# Shaping an antibody interface against TnpV

The target is the TnpV protein from Eubacteriales: MKNETTVRTEIHYAQVRDYQLPLLTLPQTDNHEPLGKYARMYRTYLKTQRPVLYSRMLLNGSLWPHLQDVQKTACEWLERTMTNLLDKYPAPDKERAQLLWVAHMNGLKAQAEEVVVREVVYTE

The starting binder is an antibody Fv: VH: QVQLVQSGAEVKKPGASVKVSCKAFGYTGRVEIIHWVRQAPGQGLEWVGWIIFELDTANYAQKFQGRVTMTRDTSISTAYMELSRLRSDDTAVYYCARMIVSRYGSLTKDYWGQGTMVTVSS VL: DIQMTQSPSSVSASVGDRVTIACRASQSINSRLNWYQQRPGKAPQLLIYAASNLQSGVPSRFSGSGSGTDFTLTINSLQPEDFATYYCQQNTFMLATFGGGTKLEIK

The predicted pose of the binder on its target:
Amino acid sequence: MKNETTVRTEIHYAQVRDYQLPLLTLPQTDNHEPLGKYARMYRTYLKTQRPVLYSRMLLNGSLWPHLQDVQKTACEWLERTMTNLLDKYPAPDKERAQLLWVAHMNGLKAQAEEVVVREVVYTE
Amino acid sequence: QVQLVQSGAEVKKPGASVKVSCKAFGYTGRVEIIHWVRQAPGQGLEWVGWIIFELDTANYAQKFQGRVTMTRDTSISTAYMELSRLRSDDTAVYYCARMIVSRYGSLTKDYWGQGTMVTVSS
Amino acid sequence: DIQMTQSPSSVSASVGDRVTIACRASQSINSRLNWYQQRPGKAPQLLIYAASNLQSGVPSRFSGSGSGTDFTLTINSLQPEDFATYYCQQNTFMLATFGGGTKLEIK
């Protein structure tokens, strides 16, 4: 897929190459980089609940930066909320009780993520 | 018909602590964020912090970090703000509020408590 | 913390006038900006959320616009009951911050 070096030089819309318009070829492609979970959730939200806004952001080129901002913000919120939850509900000793540790960490993450998704991802 | 009712006015000496309560009526136990905002006499609104009621975790404005603690009791639907090492410039009305954070929320209106006057004087 | 700069600090206007209040964030807050109205001795009341959405029951003479760092509240055809102090408030998910307020005085 994007397994090689950088694929920034080849944008597929350039395939309408009847143009000697190499001048219109965009070297950068933001689409080769996988979106994070929260960015994908937010994109789906915009497409389904805010289609006019989605189309506007797509057409004016602000969509990708906005999706990345939501991903970054959600991850920062999740990290901070998890830190606060672990201070309040300390994890069991991982070396002595690995399955309990995993269950504890996954449980706290699920609780934190529910808040983060509500407050960061499903906005606008 | 969500309503936030706060505890009564307090008069404190410098160096003391105050704990203000905020009881939610009509609250269903849904995940909520409760904000605390203060307003000194003749001054603007100043955000103190917020608590995630469901998680019992809080975030505070940098100015108050280390002096404020926010907690809650889900069995009586009550949030608390405790401010320690009081100074005369902590004299203010303290509000609790349920603010709209996103369009997805079930809130159709922002809700504010009636305010609690805290006076810090020698 | 994000700083919110609100201008003007006060404005005098007549009934029927159009009034515009500005709010600037120290960094982009996308559309995460609210506007509040506060009458003397009362708790603040939400007018506009997410930059441009009117809260239920708010008259249509109020409108909000902007995104990123620059936001405005506009009151068309000012009414006597609009005499109050107005605050912008950013509510990014880590912090909330209020602007300094704009006192609207009706001549």
């Amino acid at each position: 897929m994007k397994n090689e070096t950088t694929v920034r030089t080849e944008i597929h819309y350039a395939q309408v190459r009847d143009y000697q318009l190499p001048l219109l070829t965009l070297p950068q492609t933001d689409n080769h980089e996988p979106l994070g979970k929260y960015a994908r959730m937010y994109r789906t939200y915009l497409k389904t609940q805010r289609p006019v806004l989605y189309s506007r952001m797509l057409l004016n080129g602000s969509l990708w930066p906005h999706l990345q901002d939501v991903q970054k913000t959600a991850c920062e919120w999740l990290e901070r909320t998890m830190t606060n939850l672990l201070d309040k509900y300390p994890a069991p000793d991982k070396e002595r009780a690995q399955l309990l540790w995993v269950a504890h960490m996954n449980g706290l993450k699920a609780q934190a993520e529910e808040v983060v998704v509500r407050e960061v991802v499903y906005t606008e | 018909q969500v309503q936030l009712v706060q505890s009564g006015a307090e008069v404190k000496k410098p160096g003391a602590s105050v704990k203000v309560s905020c009881k939610a009526f009509g609250y269903t136990g849904r995940v909520e964020i409760i904000h605390w905002v203060r307003q000194a006499p003749g001054q603007g609104l100043e955000w103190v912090g917020w608590i995630i009621f469901e998680l019992d975790t809080a975030n505070y404005a940098q100015k108050f970090q280390g002096r404020v603690t926010m907690t809650r009791d889900t069995s009586i639907s009550t949030a608390y703000m405790e401010l320690s090492r009081l100074r005369s410039d902590d004299t203010a009305v303290y509000y609790c509020a349920r603010m709209i954070v996103s369009r997805y929320g079930s809130l159709t209106k922002d809700y504010w408590g009636q305010g609690t006057m805290v006076t810090v004087s020698s | 913390d994000i700083q919110m700069t609100q201008s003007p600090s006060s404005v005098s206007a007549s009934v029927g006038d159009r009034v515009t209040i500005a709010c600037r964030a120290s960094q982009s807050i996308n559309s995460r900006l609210n506007w509040y109205q506060q009458r003397p001795g009362k708790a603040p009341q939400l007018l506009i959320y997410a930059a441009s959405n009117l809260q239920s029951g708010v008259p249509s003479r109020f409108s909000g616009s902007g995104s990123g760092t620059d936001f405005t509240l506009t009151i068309n055809s000012l009414q006597p009951e609009d005499f109050a102090t107005y605050y912008c408030q950013q509510n990014t998910f880590m912090l909330a911050t209020f602007g300094g307020g704009t006192k609207l005085e009706i001549k």

The site is mostly helical, with nonpolar side chains such as Trp77, Leu85 and Val115 among charged ones such as Asp69, Glu76, Arg80 and Arg118. Antibody residues are marked heavy or light, and unmarked residues belong to TnpV. Numbering is sequential along each chain.

All structures and outcomes here come from computational prediction, with nothing measured in an assay.

## The heavy and light loops around Trp77

What does heavy Thr57Ile/light Asn30Gly do to the starting design? It gives a predicted gain. In CDR-H2, threonine rests against Asn84 and Leu85, while isoleucine also reaches Thr81 and Lys88. In CDR-L1, glycine gives up asparagine's contact with His66 and hydrogen bond to Asp69. The antibody shifts, and heavy Glu32 forms a salt bridge with Arg118. Broader nonpolar packing may explain the result, though neither replacement is tested alone. Both enter the parent sequence, the best design so far, from which each new mutant is made.

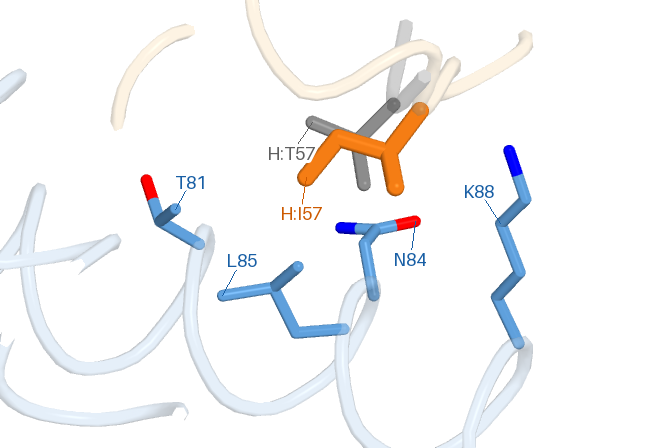
Heavy Thr57Ile, with the old side chain gray, the new one orange, and target Thr81, Asn84, Leu85 and Lys88 blue. In every panel, a dashed line is a polar contact in that particular model; some don't hold up in repeat predictions, and the text doesn't count them.

How does heavy Trp50Arg/light Arg32Gly fare? Computed binding goes down. Light Arg32 forms salt bridges with Asp69 and Glu76 and a hydrogen bond to Thr73, all of which glycine loses. Heavy Trp50 lies against Arg80, whereas its replacement only grazes Asn84. Leaving the acidic patch without its partner seems costly, but either change could be responsible.

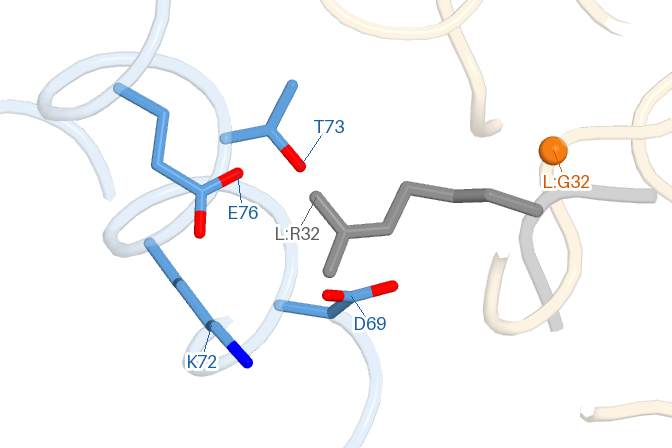
Light Arg32Gly beside target Asp69, Lys72, Thr73 and Glu76.

What about heavy Ala58Gly/heavy Thr108Val? This mutant ranks worse. Both original residues sit at the margins, the alanine by Asn84 and the threonine by Thr123 and Glu124. Glycine gains a backbone hydrogen bond to Asn84, and valine makes no lasting contact. The cost may lie elsewhere, since the antibody moves and the bridge from heavy Glu32 to Arg118 breaks.

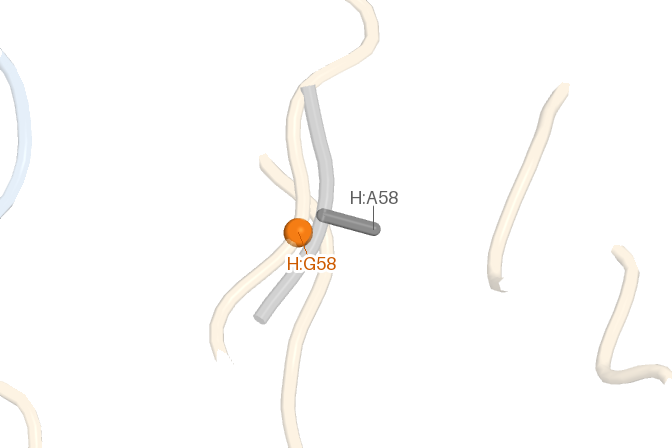
Heavy Ala58Gly, with no target residue near enough to draw.

Where does heavy Ile33Gly/light Phe93Arg land? It ranks below the parent sequence. Glycine removes the CDR-H1 side chain that covers Trp77 and Glu119. In CDR-L3, arginine still touches Glu76 but lacks phenylalanine's backbone hydrogen bonds to Glu76 and Arg80. Heavy Arg98 also loses its salt bridge with Glu119, so several causes are plausible.

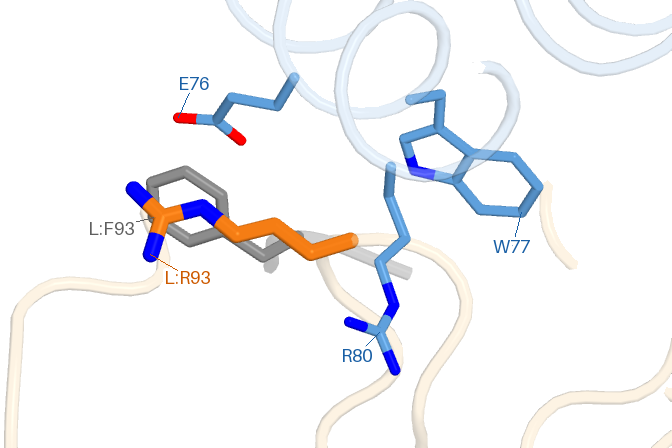
Light Phe93Arg near target Glu76, Trp77 and Arg80.

## CDR-H3, CDR-H2 and CDR-L3

What happens when heavy Tyr104Phe removes a hydroxyl from CDR-H3? Computed binding stays about level. Tyrosine lies against Asp69, while phenylalanine settles among Leu53, Met57 and His66. That less polar setting suits a plain ring, but the exchange appears to be an even one, and the parent sequence keeps tyrosine.

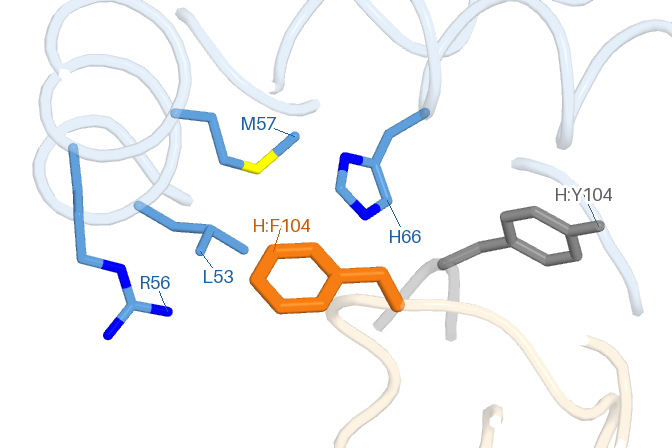
Heavy Tyr104Phe by target Leu53, Arg56, Met57 and His66, with the old binder overlaid on the new pose.

What comes of adding two rings with heavy Ile52Tyr/light Met94Phe? The result is a large predicted loss. Tyrosine retains isoleucine's contact with Val115 and adds a hydrogen bond to Arg118, and phenylalanine meets Trp77 and Arg80 as methionine does. However, the antibody is displaced, and heavy Glu32 and heavy Trp50 lose packing contacts. One or both rings may be too bulky for the original fit.

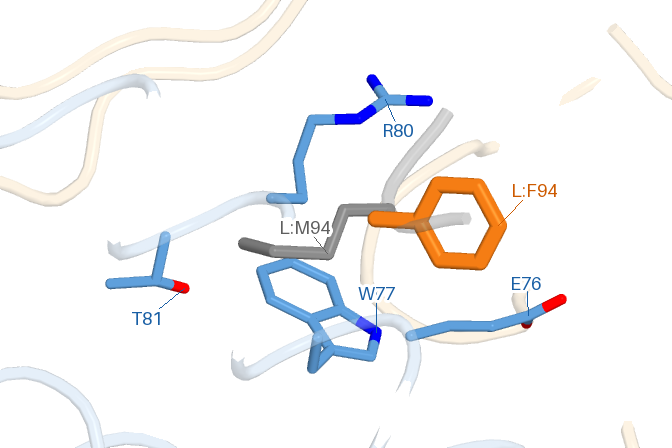
Light Met94Phe among target Glu76, Trp77, Arg80 and Thr81.

Does shortening a CDR-H2 side chain with heavy Glu54Asp matter? The ranking is essentially unchanged. Either acid forms a salt bridge with Arg118. Aspartate avoids glutamate's close approach to the negative Glu114, but this brings no clear advantage and is not carried forward.

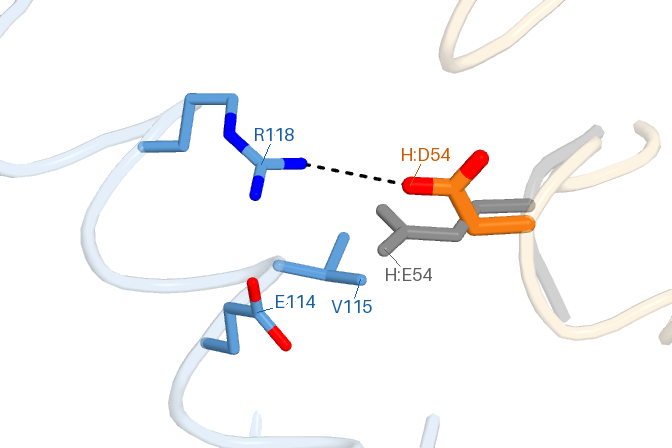
Heavy Glu54Asp with target Glu114, Val115 and Arg118.

How does the pairing heavy Tyr104Phe/light Met94Phe compare? Computed binding falls sharply. The heavy replacement gives up Asp69 and this time finds no stable partner. The light one stays on Trp77 and Arg80, while heavy Trp50 leaves Arg80 and heavy Asn59 loses its hydrogen bond to Asn84. Because heavy Tyr104Phe alone is neutral, suspicion falls on light Met94Phe.

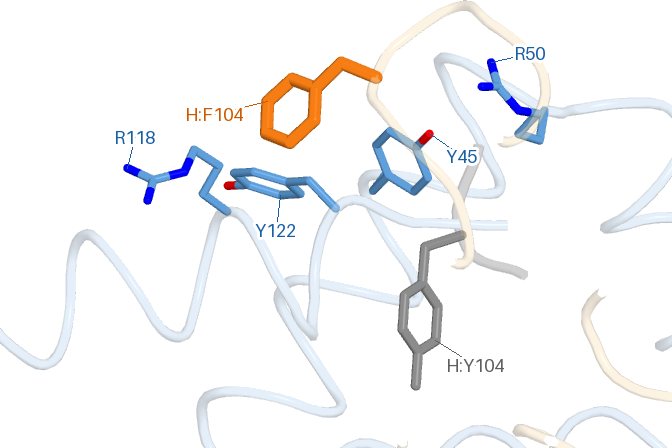
Heavy Tyr104Phe near target Tyr45, Arg50, Arg118 and Tyr122, with the old binder overlaid on the new pose.

What if light Phe93Gly removes a ring from CDR-L3? The mutant ranks better and becomes the parent sequence. Phenylalanine's packing against Glu76 disappears, yet the backbone hydrogen bonds to Glu76 and Arg80 remain. The backbone seems to do the useful work here, and glycine may let it settle more comfortably.

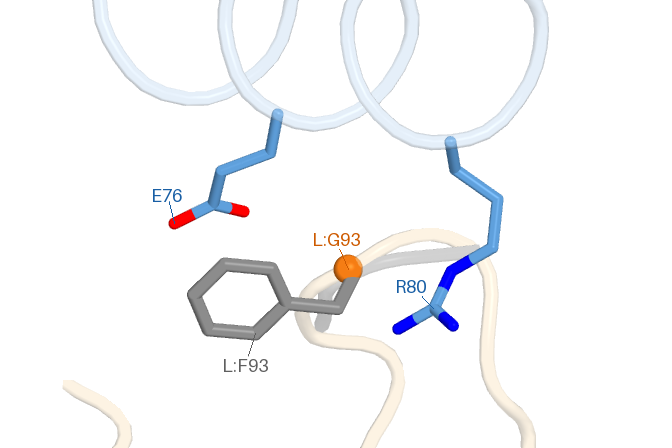
Light Phe93Gly facing target Glu76 and Arg80.

What follows from heavy Val31Trp/light Gly93Tyr? The pair brings a predicted loss. Tryptophan reaches Glu114 and Arg118, where valine has no lasting contact, and tyrosine adds packing against Glu76 while keeping the backbone bonds. These added contacts do not explain the decline. It fits a preference for glycine at light 93, although the tryptophan could also contribute.

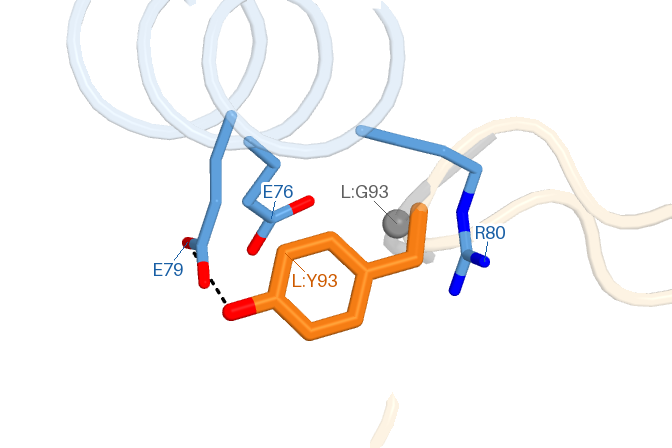
Light Gly93Tyr alongside target Glu76, Glu79 and Arg80.

## The surface around Val115 and Arg118

How does CDR-H2 respond to heavy Leu55Glu? Computed binding goes down steeply. Leucine nestles against Leu85 and Val115. Glutamate abandons both, forming a salt bridge with Arg118 close to the negative Glu114, and the antibody repositions. The new bridge apparently cannot repay the loss of hydrophobic packing.

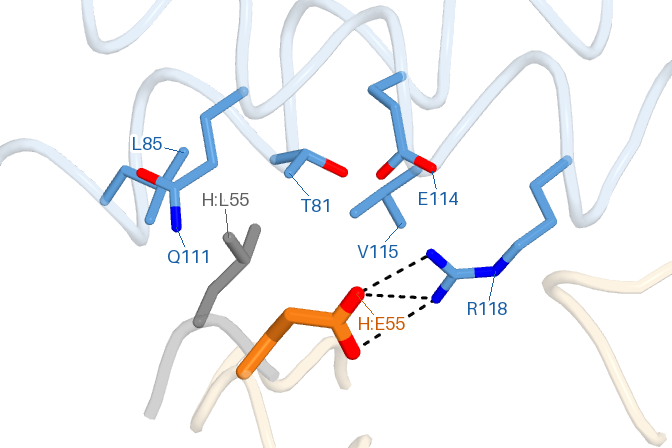
Heavy Leu55Glu amid target Leu85, Gln111, Glu114, Val115 and Arg118.

And reversing a CDR-H1 charge with heavy Arg30Asp? This mutant ranks far worse. Arginine only brushes Glu114 and Arg118, and aspartate holds no contact, so direct interactions explain little. The pose changes, with heavy Val101 leaving Trp77. Longer-range repulsion from acidic residues such as Glu114 is one possible cause.

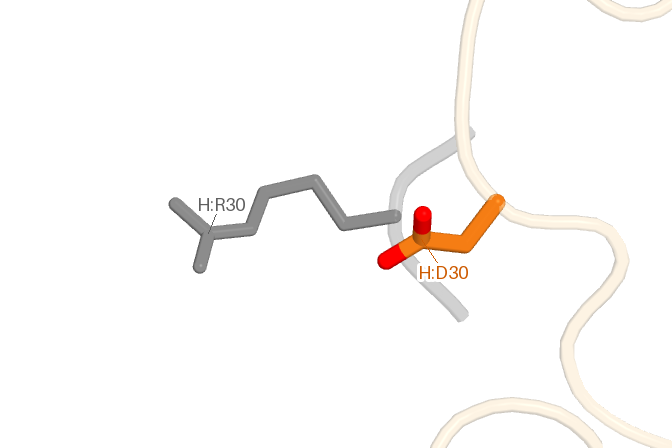
Heavy Arg30Asp, with the old binder overlaid on the new pose and no target residue near enough to draw.

## The third loop of each chain

What does light Met94Phe do alone? It produces a large predicted loss. The ring keeps methionine's partners, Trp77 and Arg80, and adds Thr81. But the antibody shifts, separating heavy Trp50 from Arg80 and breaking the bond between heavy Asn59 and Asn84. Every mutant carrying this replacement ranks far worse, suggesting that flexible methionine fits where a rigid ring disturbs its neighbors.

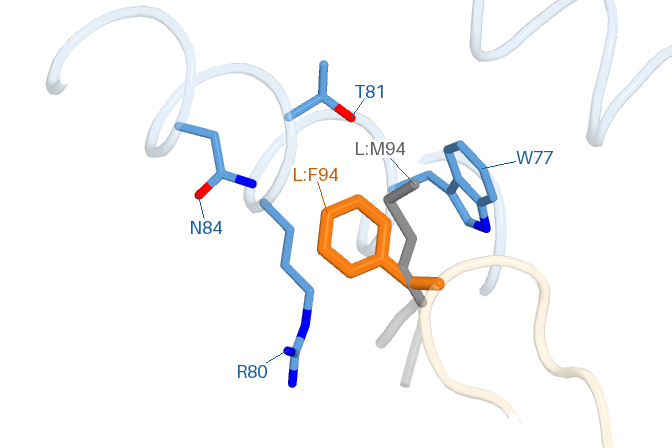
Light Met94Phe against target Trp77, Arg80, Thr81 and Asn84.

Where does heavy Gly29Glu/heavy Tyr104Pro take the design? Computed binding goes up, and both replacements are kept. Heavy 29 has no stable target contact in either form. Proline preserves the contacts with Met57 and His66 that tyrosine makes in this parent sequence, and adds a backbone hydrogen bond to Tyr42. Nearby, heavy Val101 reaches Val120 and heavy Arg103 bonds to the backbone of Val121. Proline may brace CDR-H3 in a useful shape, though a contribution from the glutamate cannot be excluded.

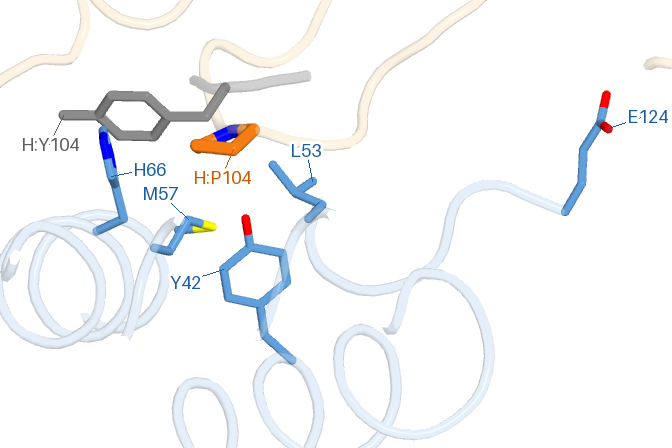
Heavy Tyr104Pro with target Tyr42, Leu53, Met57, His66 and Glu124.

## The whole interface

The best design carries heavy Gly29Glu/Thr57Ile/Tyr104Pro and light Asn30Gly/Phe93Gly. It ranks far better than the start, and its interface is predicted with confidence.

Its sequence is: VH: QVQLVQSGAEVKKPGASVKVSCKAFGYTERVEIIHWVRQAPGQGLEWVGWIIFELDIANYAQKFQGRVTMTRDTSISTAYMELSRLRSDDTAVYYCARMIVSRPGSLTKDYWGQGTMVTVSS VL: DIQMTQSPSSVSASVGDRVTIACRASQSIGSRLNWYQQRPGKAPQLLIYAASNLQSGVPSRFSGSGSGTDFTLTINSLQPEDFATYYCQQNTGMLATFGGGTKLEIK

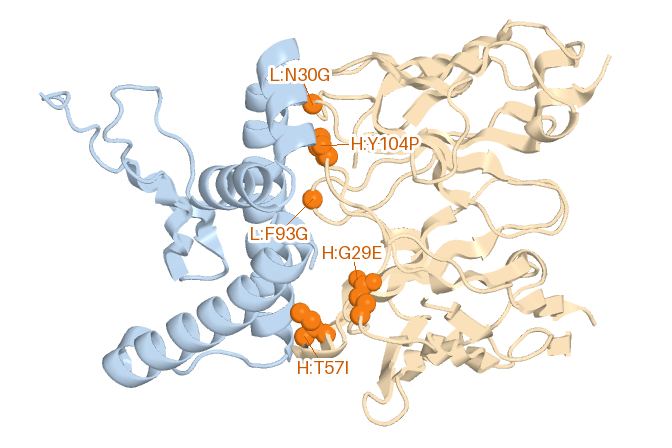
The final complex, with the target pale blue, the binder pale orange, and side chains that differ from the start as orange spheres.

The predictions favor nonpolar side chains at the center: heavy Leu55 against Leu85 and Val115, and flexible light Met94 against Trp77 and Arg80. Paired replacements also lend support to heavy Ile57 beside Leu85 and heavy Ile33 on Trp77. Around these, the modelled interface matches charges, with light Arg32 at Asp69 and Glu76, heavy Arg98 at Glu119, and either acid at heavy 54 facing Arg118. Where the backbone makes the bonds, the predictions favor glycine at light 93 and, less certainly, proline at heavy 104.

They argue most strongly against phenylalanine at light 94, glutamate at heavy 55 and aspartate in place of heavy Arg30. On this surface, an added contact is worth judging by what it displaces.